Redesigning a minibinder for release factor glutamine methyltransferase

The target was release factor glutamine methyltransferase from the Terrabacteria group.

Target sequence: MAERVWTVRDALDWIVGYLASKGDEHPRRSAEWLLSAATGLSRVEVYAYHDRPLSAEERGYLRSAVARRAAGEPLQLVTGEMPFRHLVIRVRPGVFIPRPETEVLVDAAIRALRGVEEPVVAEPCTGSGCVAVSIAHEIPGARVWATDVSEIAVETARQNALYAKVSDRVQVLHGDLLEPLLDQPTQRGVFDAVVSNPPYVPRGQLAGLPPEVIDHEPRAALDGGEDGCDVARRIVEQALELLKPGGTIALELAEDRASAFAEEVSAVLREVAVVKDLSGRDRIVVGKKQEASER

Starting binder: SDEDEDQELLEKVLKMVQAEVDKLDYYGIEMDEELFDLIRKFVEKYRKAPSSEKKKIVKEFLKQFRKKVKKLKKKHKKKKKKKKKKR

The predicted pose of the binder on its target:
């Protein structure tokens, strides 16, 4: 008896039904993701080449990956990858998974750096390096200094810089926030921008996060202190020592904290604004260091 | 050859479609099965048609695709307006 050849469409339909039966909230998107990882096809190509047969290797990968997803593992950890901006970011256990809403932080950075030749950027709390690597990728002259307290994050960010072919312009340092840069006096006052997605979940709300997050992502990447802004405050203080006069800071914060934080930092930054993400939620606080005195 | 040119045209169209899908994702615009069904049906029709008809099929598909994208953008704006009124 000849075995039936499974096509991309056959697998898609089966995985959608199976993951739905296991409670996946977005079973079609999960199935597309797993198929893309197994086949190397883009999301559009999964549908365009729906009659493409699957190899035994691809089917074997899918069986394992689908089982892991059905058990509640984040898609990105199952596949080891997360699309972000114009890149595919490699992720691993112990490193915060890039979020789609963070993509607007890269837009904010590019906007702030418009017209700046060979901009110099710092990114504390880099995690996988998704923001730092994207800035370097999208601004060819940019140099990015990224930091993270987690050695696994530093290693992951360095690998992502290598895979994106920007490792010559992205330097990742192990350390607490911007301390590794502040320890070098020649780096004070020379940055055009400081950009970060710091931990911003209020400590009392950590227990309420989805099990997918709590069970698989590091607490240190989530915990923003009592009101969610403890890390962000430290970054603002450090950034003022690294930034050029008129330099920009851009921080991702919780939807319900961004406006209050913007008001708070208006005491020390000028032109403070709240930028919304693509879903219309408050997301990024942007502000500038004081210019040098003008006459 | 005609076959090479037909494949190059298809790949060019799919790259254009992928770029638009990426923009929709970037702006948080929700996409549905109908959008992706258009892509699948286009490719099926494109591959079965003689070379002389393929440019016409592309033109027709792109018209349908752009109309669907516009509908998704309108639905997204309506959803954002509805959220603002709930304040």
């Amino acid at each position: 008896m000849a075995e039936r050849v499974w096509t991309v469409r056959d697998a898609l339909d089966w995985i959608v039904g199976y993951l739905a039966s296991k409670g996946d909230e977005h079973p079609r998107r999960s199935a597309e993701w797993l198929l893309s990882a197994a086949t190397g096809l883009s999301r559009v190509e999964v549908y365009a080449y729906h009659d493409r047969p699957l190899s035994a290797e691809e089917r074997g990968y899918l069986r394992s990956a689908v089982a892991r997803r059905a058990a509640g593992e984040p898609l990105q950890l199952v596949t080891g990858e997360m699309p972000f901006r114009h890149l595919v970011i490699r992720v691993r256990p112990g490193v915060f998974i890039p979020r789609p809403e963070t993509e607007v932080l890269v837009d904010a950075a590019i906007r702030a750096l418009r017209g700046v030749e060979e901009p110099v950027v710092a990114e504390p709390c880099t995690g996988s390096g998704c923001v730092a690597v994207s800035i370097a990728h999208e601004i060819p002259g940019a140099r990015v200094w990224a930091t993270d307290v987690s050695e696994i994050a530093v290693e992951t960010a360095r690998q992502n810089a290598l895979y994106a072919k920007v490792s010559d312009r992205v330097q990742v340092l192990h350390g607490d926030l911007l301390e590794p840069l502040l320890d070098q006096p020649t780096q004070r006052g020379v940055f055009d921008a400081v950009v970060s997605n710091p931990p911003y979940v209020p400590r009392g709300q950590l227990a309420g996060l989805p099990p997918e997050v709590i069970d698989h992502e590091p607490r240190a990447a989530l915990d923003g202190g009592e009101d969610g802004c403890d890390v962000a405050r430290r970054i603002v203080e450090q950034a003022l020592e690294l930034l050029k006069p008129g330099g920009t800071i851009a921080l991702e914060l919780a939807e319900d904290r961004a406006s209050a934080f913007a008001e708070e930092v208006s005491a020390v930054l000028r032109e403070v604004a709240v930028v919304k993400d693509l879903s219309g939620r408050d997301r990024i606080v942007v502000g500038k260091k004081q210019e040098a005195s003008e006459r | 050859s005609d076959e090479d040119e037909d494949q190059e045209l298809l790949e060019k169209v799919l790259k254009m479609v992928q770029a638009e899908v990426d923009k929709l994702d970037y702006y948080g615009i929700e996409m549905d099965e109908e959008l992706f069904d258009l892509i699948r049906k286009f490719v099926e029709k494109y591959r079965k048609a003689p070379s002389s008809e393929k440019k016409k099929i592309v033109k027709e598909f792109l018209k349908q695709f752009r109309k669907k994208v516009k509908k998704l953008k309108k639905k997204h704006k309506k959803k954002k307006k509805k959220k603002k009124k709930k304040r």

All structures and changes in binding described here were computed, and none was checked by experiment.

Trial 1. The starting binder received Y26R, D37L and E53K. Y26, on helix 1, lay against target L278, while D37 and E53 had no lasting contact with the target. Predicted affinity hardly moved, so the starting design remained the running best. R26 still rested on L278, suggesting that arginine's long stem could stand in for the ring. Elsewhere, binder R47 lost its salt bridge to target D51.

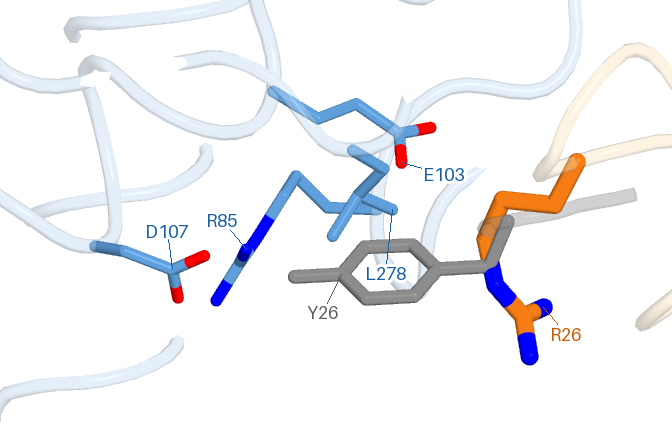
Y26R near target R85, E103, D107 and L278, with the old side chain gray, the new one orange and target residues blue. Dashes in these pictures mark polar contacts in a single prediction; the description keeps to bonds found in a majority of the models.

Trial 2. V21G, E33R and R40M replaced a valine touching target V44, a glutamate paired with target R28, and an arginine against target R9 and H50. The variant came out behind in the prediction and was dropped. M40 met target Y47 and H50, but G21 and R33 found no stable partner. Losing a hydrophobic contact and putting a positive charge near R28 may both have hurt.

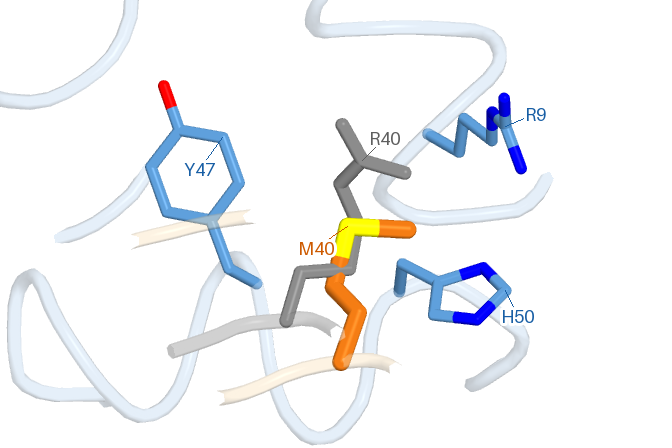
R40M with target R9, Y47 and H50.

Trial 3. I39R and V43I changed helix 2, and K80W changed helix 3. I39 had touched target V44 and A48, V43 had touched A48, and K80 had no consistent partner. Predicted affinity fell sharply, and the replacements were discarded. The binder could not be placed reliably, leaving its contacts unknown. One plausible cause was forcing a charged arginine onto a hydrophobic patch.

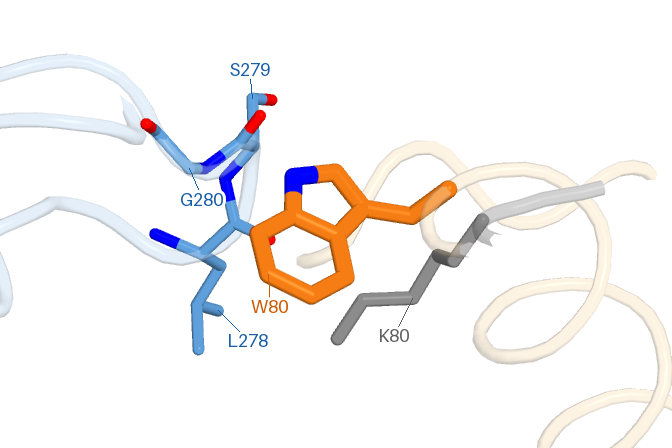
K80W with target L278, S279 and G280.

Trial 4. V43H, E44Q and R47M all lay on helix 2, where the old residues touched target A48, hydrogen-bonded to target H50 and formed a salt bridge with target D51, respectively. The prediction was about level, and the running best stood. H43 contacted target Y49 and A48, bonding to the latter's backbone. That gain may have offset the losses, as Q44 only grazed H50 and M47 had no partner.

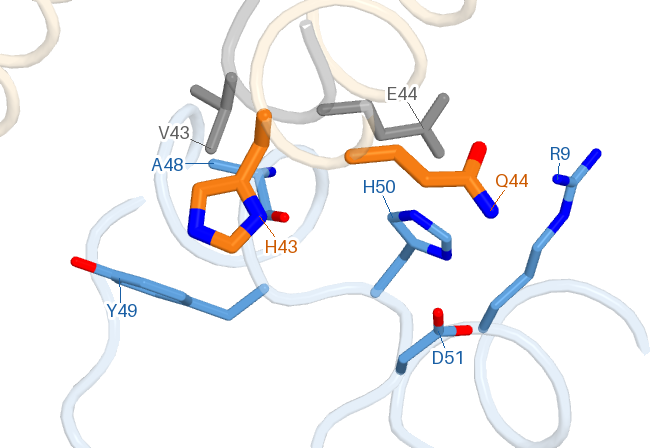
V43H and E44Q with target R9, A48, Y49, H50 and D51.

Trial 5. V17A, Y27Q and E33L altered a valine against target V44, a tyrosine against target L278 and the glutamate paired with target R28. Predicted affinity rose, making this the running best. Each new residue kept the same partner, though L33 lay along R28 without a salt bridge. Binder Q18 also gained a hydrogen bond to the backbone of target R43. Perhaps the smaller alanine let helix 1 settle closer, but no replacement could be credited individually.

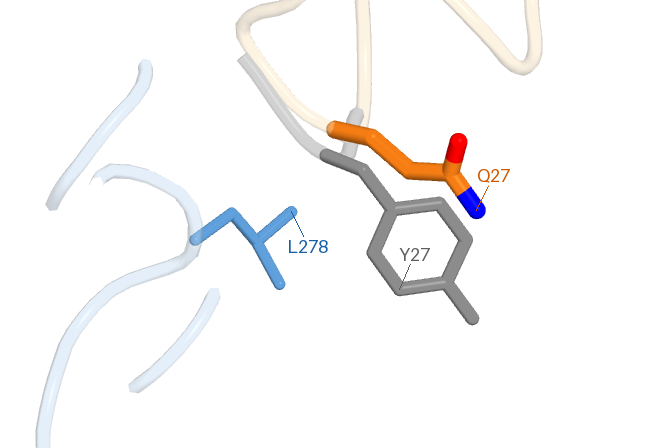
Y27Q beside target L278.

Trial 6. Next came F36Y, H76L and K80R. F36, on helix 2, rested on target R43 and Y47. On helix 3, H76 had no regular contact and K80 brushed target L278 and S279. The variant was expected to be a weaker binder and was set aside. Y36 kept Y47 but traded R43 for target E32, while R80 bonded to the backbone of L278. The added hydroxyl may have displaced the ring from a better position.

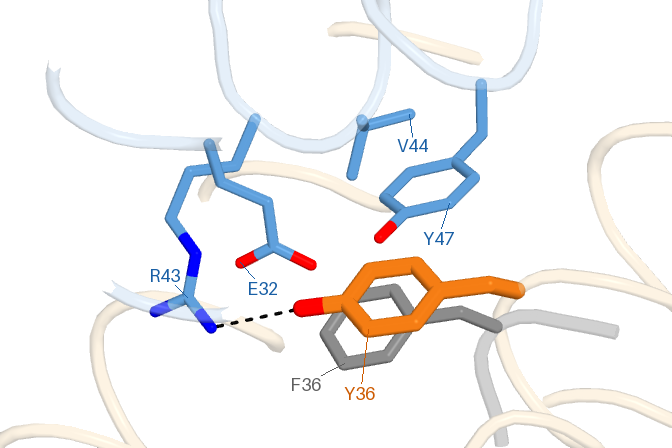
F36Y with target E32, R43, V44 and Y47.

Trial 7. This trial combined D25E, F36M and K80Q. D25 had salt bridges to target R29 and R43, F36 lay on target R43 and Y47, and K80 skimmed target L278 and S279. With predicted affinity essentially unchanged, none was kept. E25 paired only with R43, M36 touched only Y47, and Q80 made no lasting contact. The thinner contacts did not explain the even result.

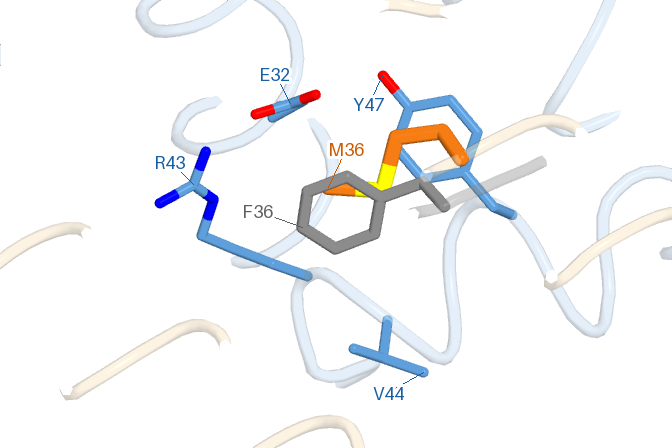
F36M with target E32, R43, V44 and Y47.

Trial 8. Y26R was tried alone. In the running best, the tyrosine hydrogen-bonded to target R85 and D107 and leaned on target E103 and L278. The variant came out ahead in the prediction and was carried forward. R26 retained L278 and formed a salt bridge with E103, which probably outweighed the lost hydrogen bonds. That bridge had not appeared in trial 1, where the same replacement sat in a different sequence.

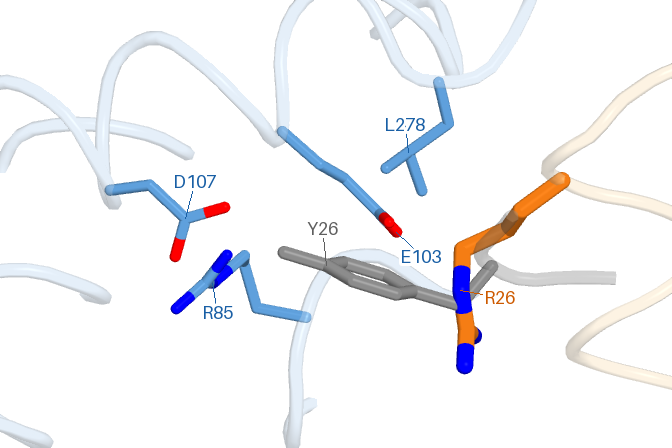
Y26R with target R85, E103, D107 and L278.

Trial 9. D25P replaced a helix 1 aspartate that by now only grazed target R43. Predicted affinity fell, so the aspartate stayed. P25 had no stable contact, and the binder shifted on the target. Proline lacks the backbone hydrogen needed for regular helical bonding, so it may have distorted this part of the helix.

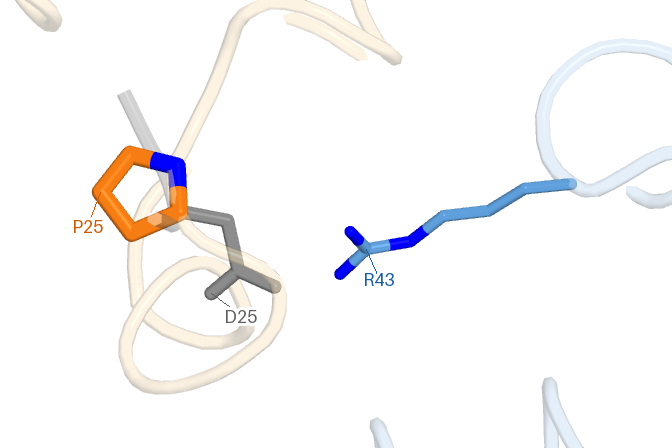
D25P near target R43.

Trial 10. V21L, L33F and R47G came together. V21 touched target V44, L33 touched target R28, and R47 lay on target Y49 while pairing with target D51. This design came out far behind in the prediction and was dropped. L21 still reached V44, but F33 and G47 lost their partners. Binder A17 also left V44, and binder E44 lost its bond to target H50. Bulkier side chains and a helix-loosening glycine may jointly have disturbed the fit.

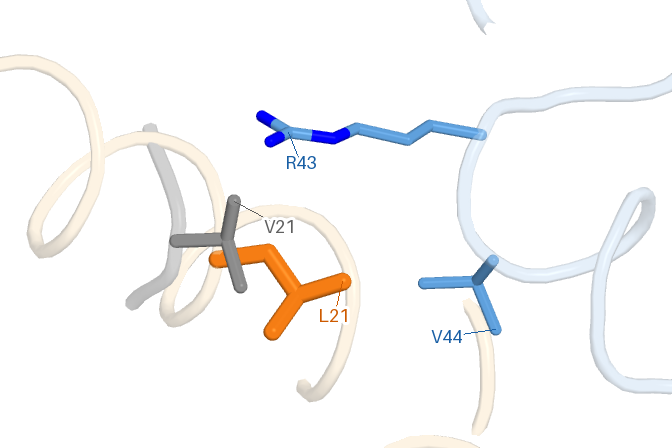
V21L with target R43 and V44.

Trial 11. L10S and E11Y changed helix 1 residues that lightly touched target Y49, and G28T changed a loop residue just reaching target S279. The variant was expected to bind about as well as the running best, which was retained. S10 and Y11 made no persistent contact, while T28 hydrogen-bonded to S279 and binder D25 regained a salt bridge to target R43. These gains and losses were apparently minor or cancelled out.

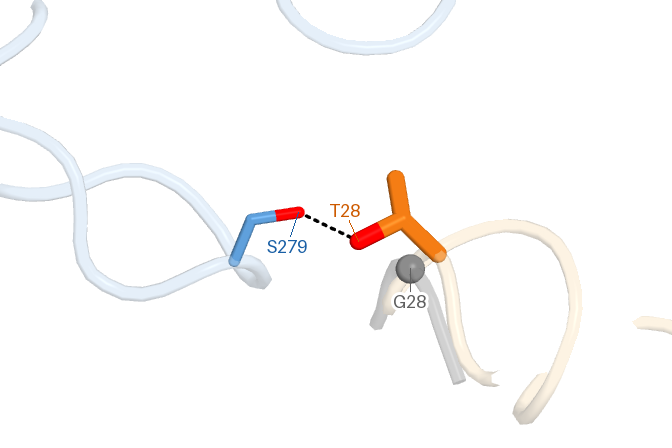
G28T beside target S279.

Trial 12. The replacements were L14I, Q18E and E44Q. L14 covered target V44, A48 and Y49. Q18 hydrogen-bonded to target S42 and the backbone of target R43 and V44, and E44 bonded to target H50. A weaker binder was predicted, and the running best held. I14 kept only A48, and Q44 scarcely reached H50. E18 kept S42 but lost the backbone bonds and sat near the negatively charged target E45. Charge repulsion and poorer packing were both likely contributors.

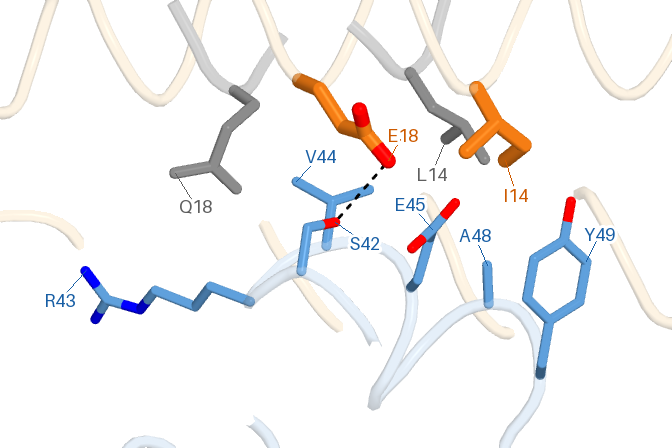
Q18E and L14I with target S42, R43, V44, E45, A48 and Y49.

Trial 13. D25E, Q27Y and K83R replaced an aspartate grazing target R43, a glutamine whose backbone bonded to target S279, and a lysine near the similarly charged target R281. Predicted affinity rose, and all three joined the running best. E25 formed salt bridges with target R29 and R43, the restored Y27 lay on target L278, and R83 stayed near R281. Glutamate's longer reach and the ring's packing may have helped, although D25E had also been part of the level trial 7.

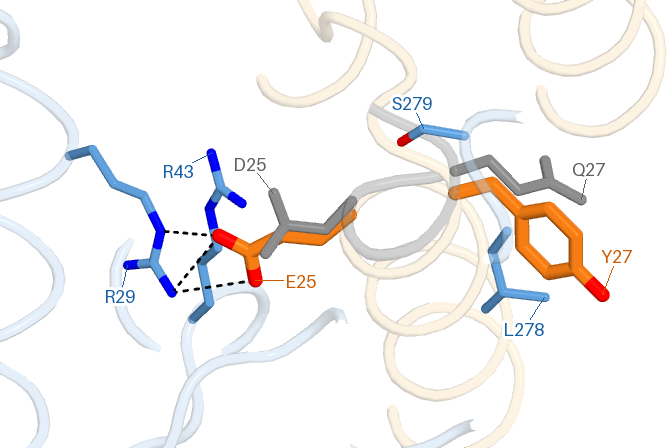
Q27Y and D25E with target R29, R43, L278 and S279.

Trial 14. R47G, on its own, removed the helix 2 side chain paired with target D51. The prediction showed little difference, and the running best kept its arginine. G47 had no partner, so the salt bridge seemed dispensable, as exposed ion pairs often are. This suggested that R47G alone did not account for the large predicted loss in trial 10.

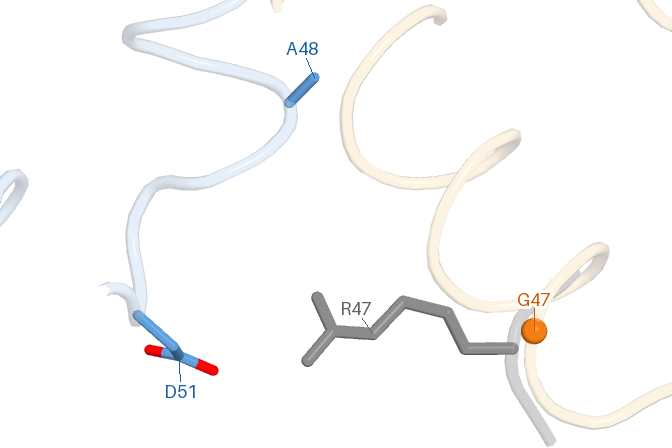
R47G with target A48 and D51.

Trial 15. Q7E, M31H and R83S changed a helix 1 glutamine brushing target Y49, a loop methionine brushing target R43, and the arginine near target R281. Predicted affinity fell, and the variant was not kept. H31 hydrogen-bonded to R43, while E7 and S83 had no lasting contacts. With a bond gained and like charges separated, the contacts offered no clear reason for the decline.

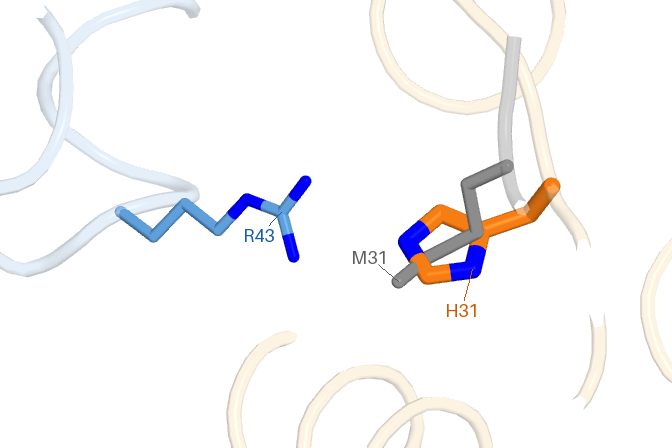
M31H beside target R43.

The best design overall came from trial 13. It carried V17A, D25E, Y26R, E33L and K83R, had a confidently modelled interface, and came out far ahead of the start in the prediction.

Final binder: SDEDEDQELLEKVLKMAQAEVDKLERYGIEMDLELFDLIRKFVEKYRKAPSSEKKKIVKEFLKQFRKKVKKLKKKHKKKKKKRKKKR

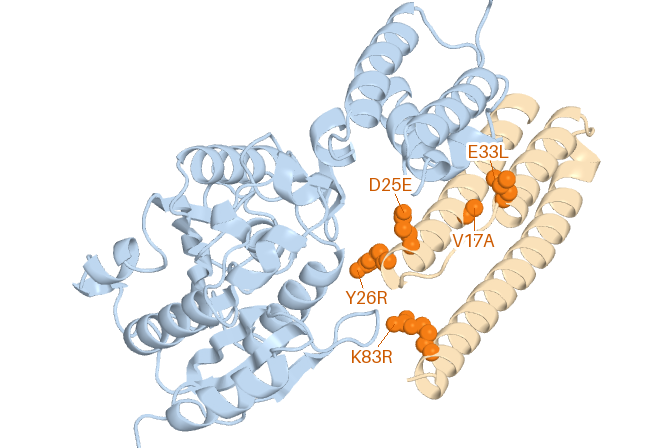
The final complex, with the target pale blue, the binder pale orange and side chains that differ from the start as orange spheres.

The predictions favored a binder that covered target V44, Y47 and A48 with hydrophobic side chains from two helices: L14, A17, V21, F36, I39 and V43. Beside these, a neutral Q18 bonded to target S42 and the adjoining backbone, and binder E44 reached target H50. Long charged side chains suited positions 25 and 26, with glutamate facing target R29 and R43 and arginine facing target E103. Binder R26 and Y27 also covered target L278, and a leucine at 33 sufficed against target R28. Only Y26R was isolated as a gain, while the salt bridge from binder R47 appeared optional.

The predictions disfavored proline at binder position 25. Less certainly, because they came with other replacements, they also disfavored arginine at 39, glutamate at 18, isoleucine at 14, tyrosine at 36, arginine or phenylalanine at 33, and either glycine or leucine in place of V21.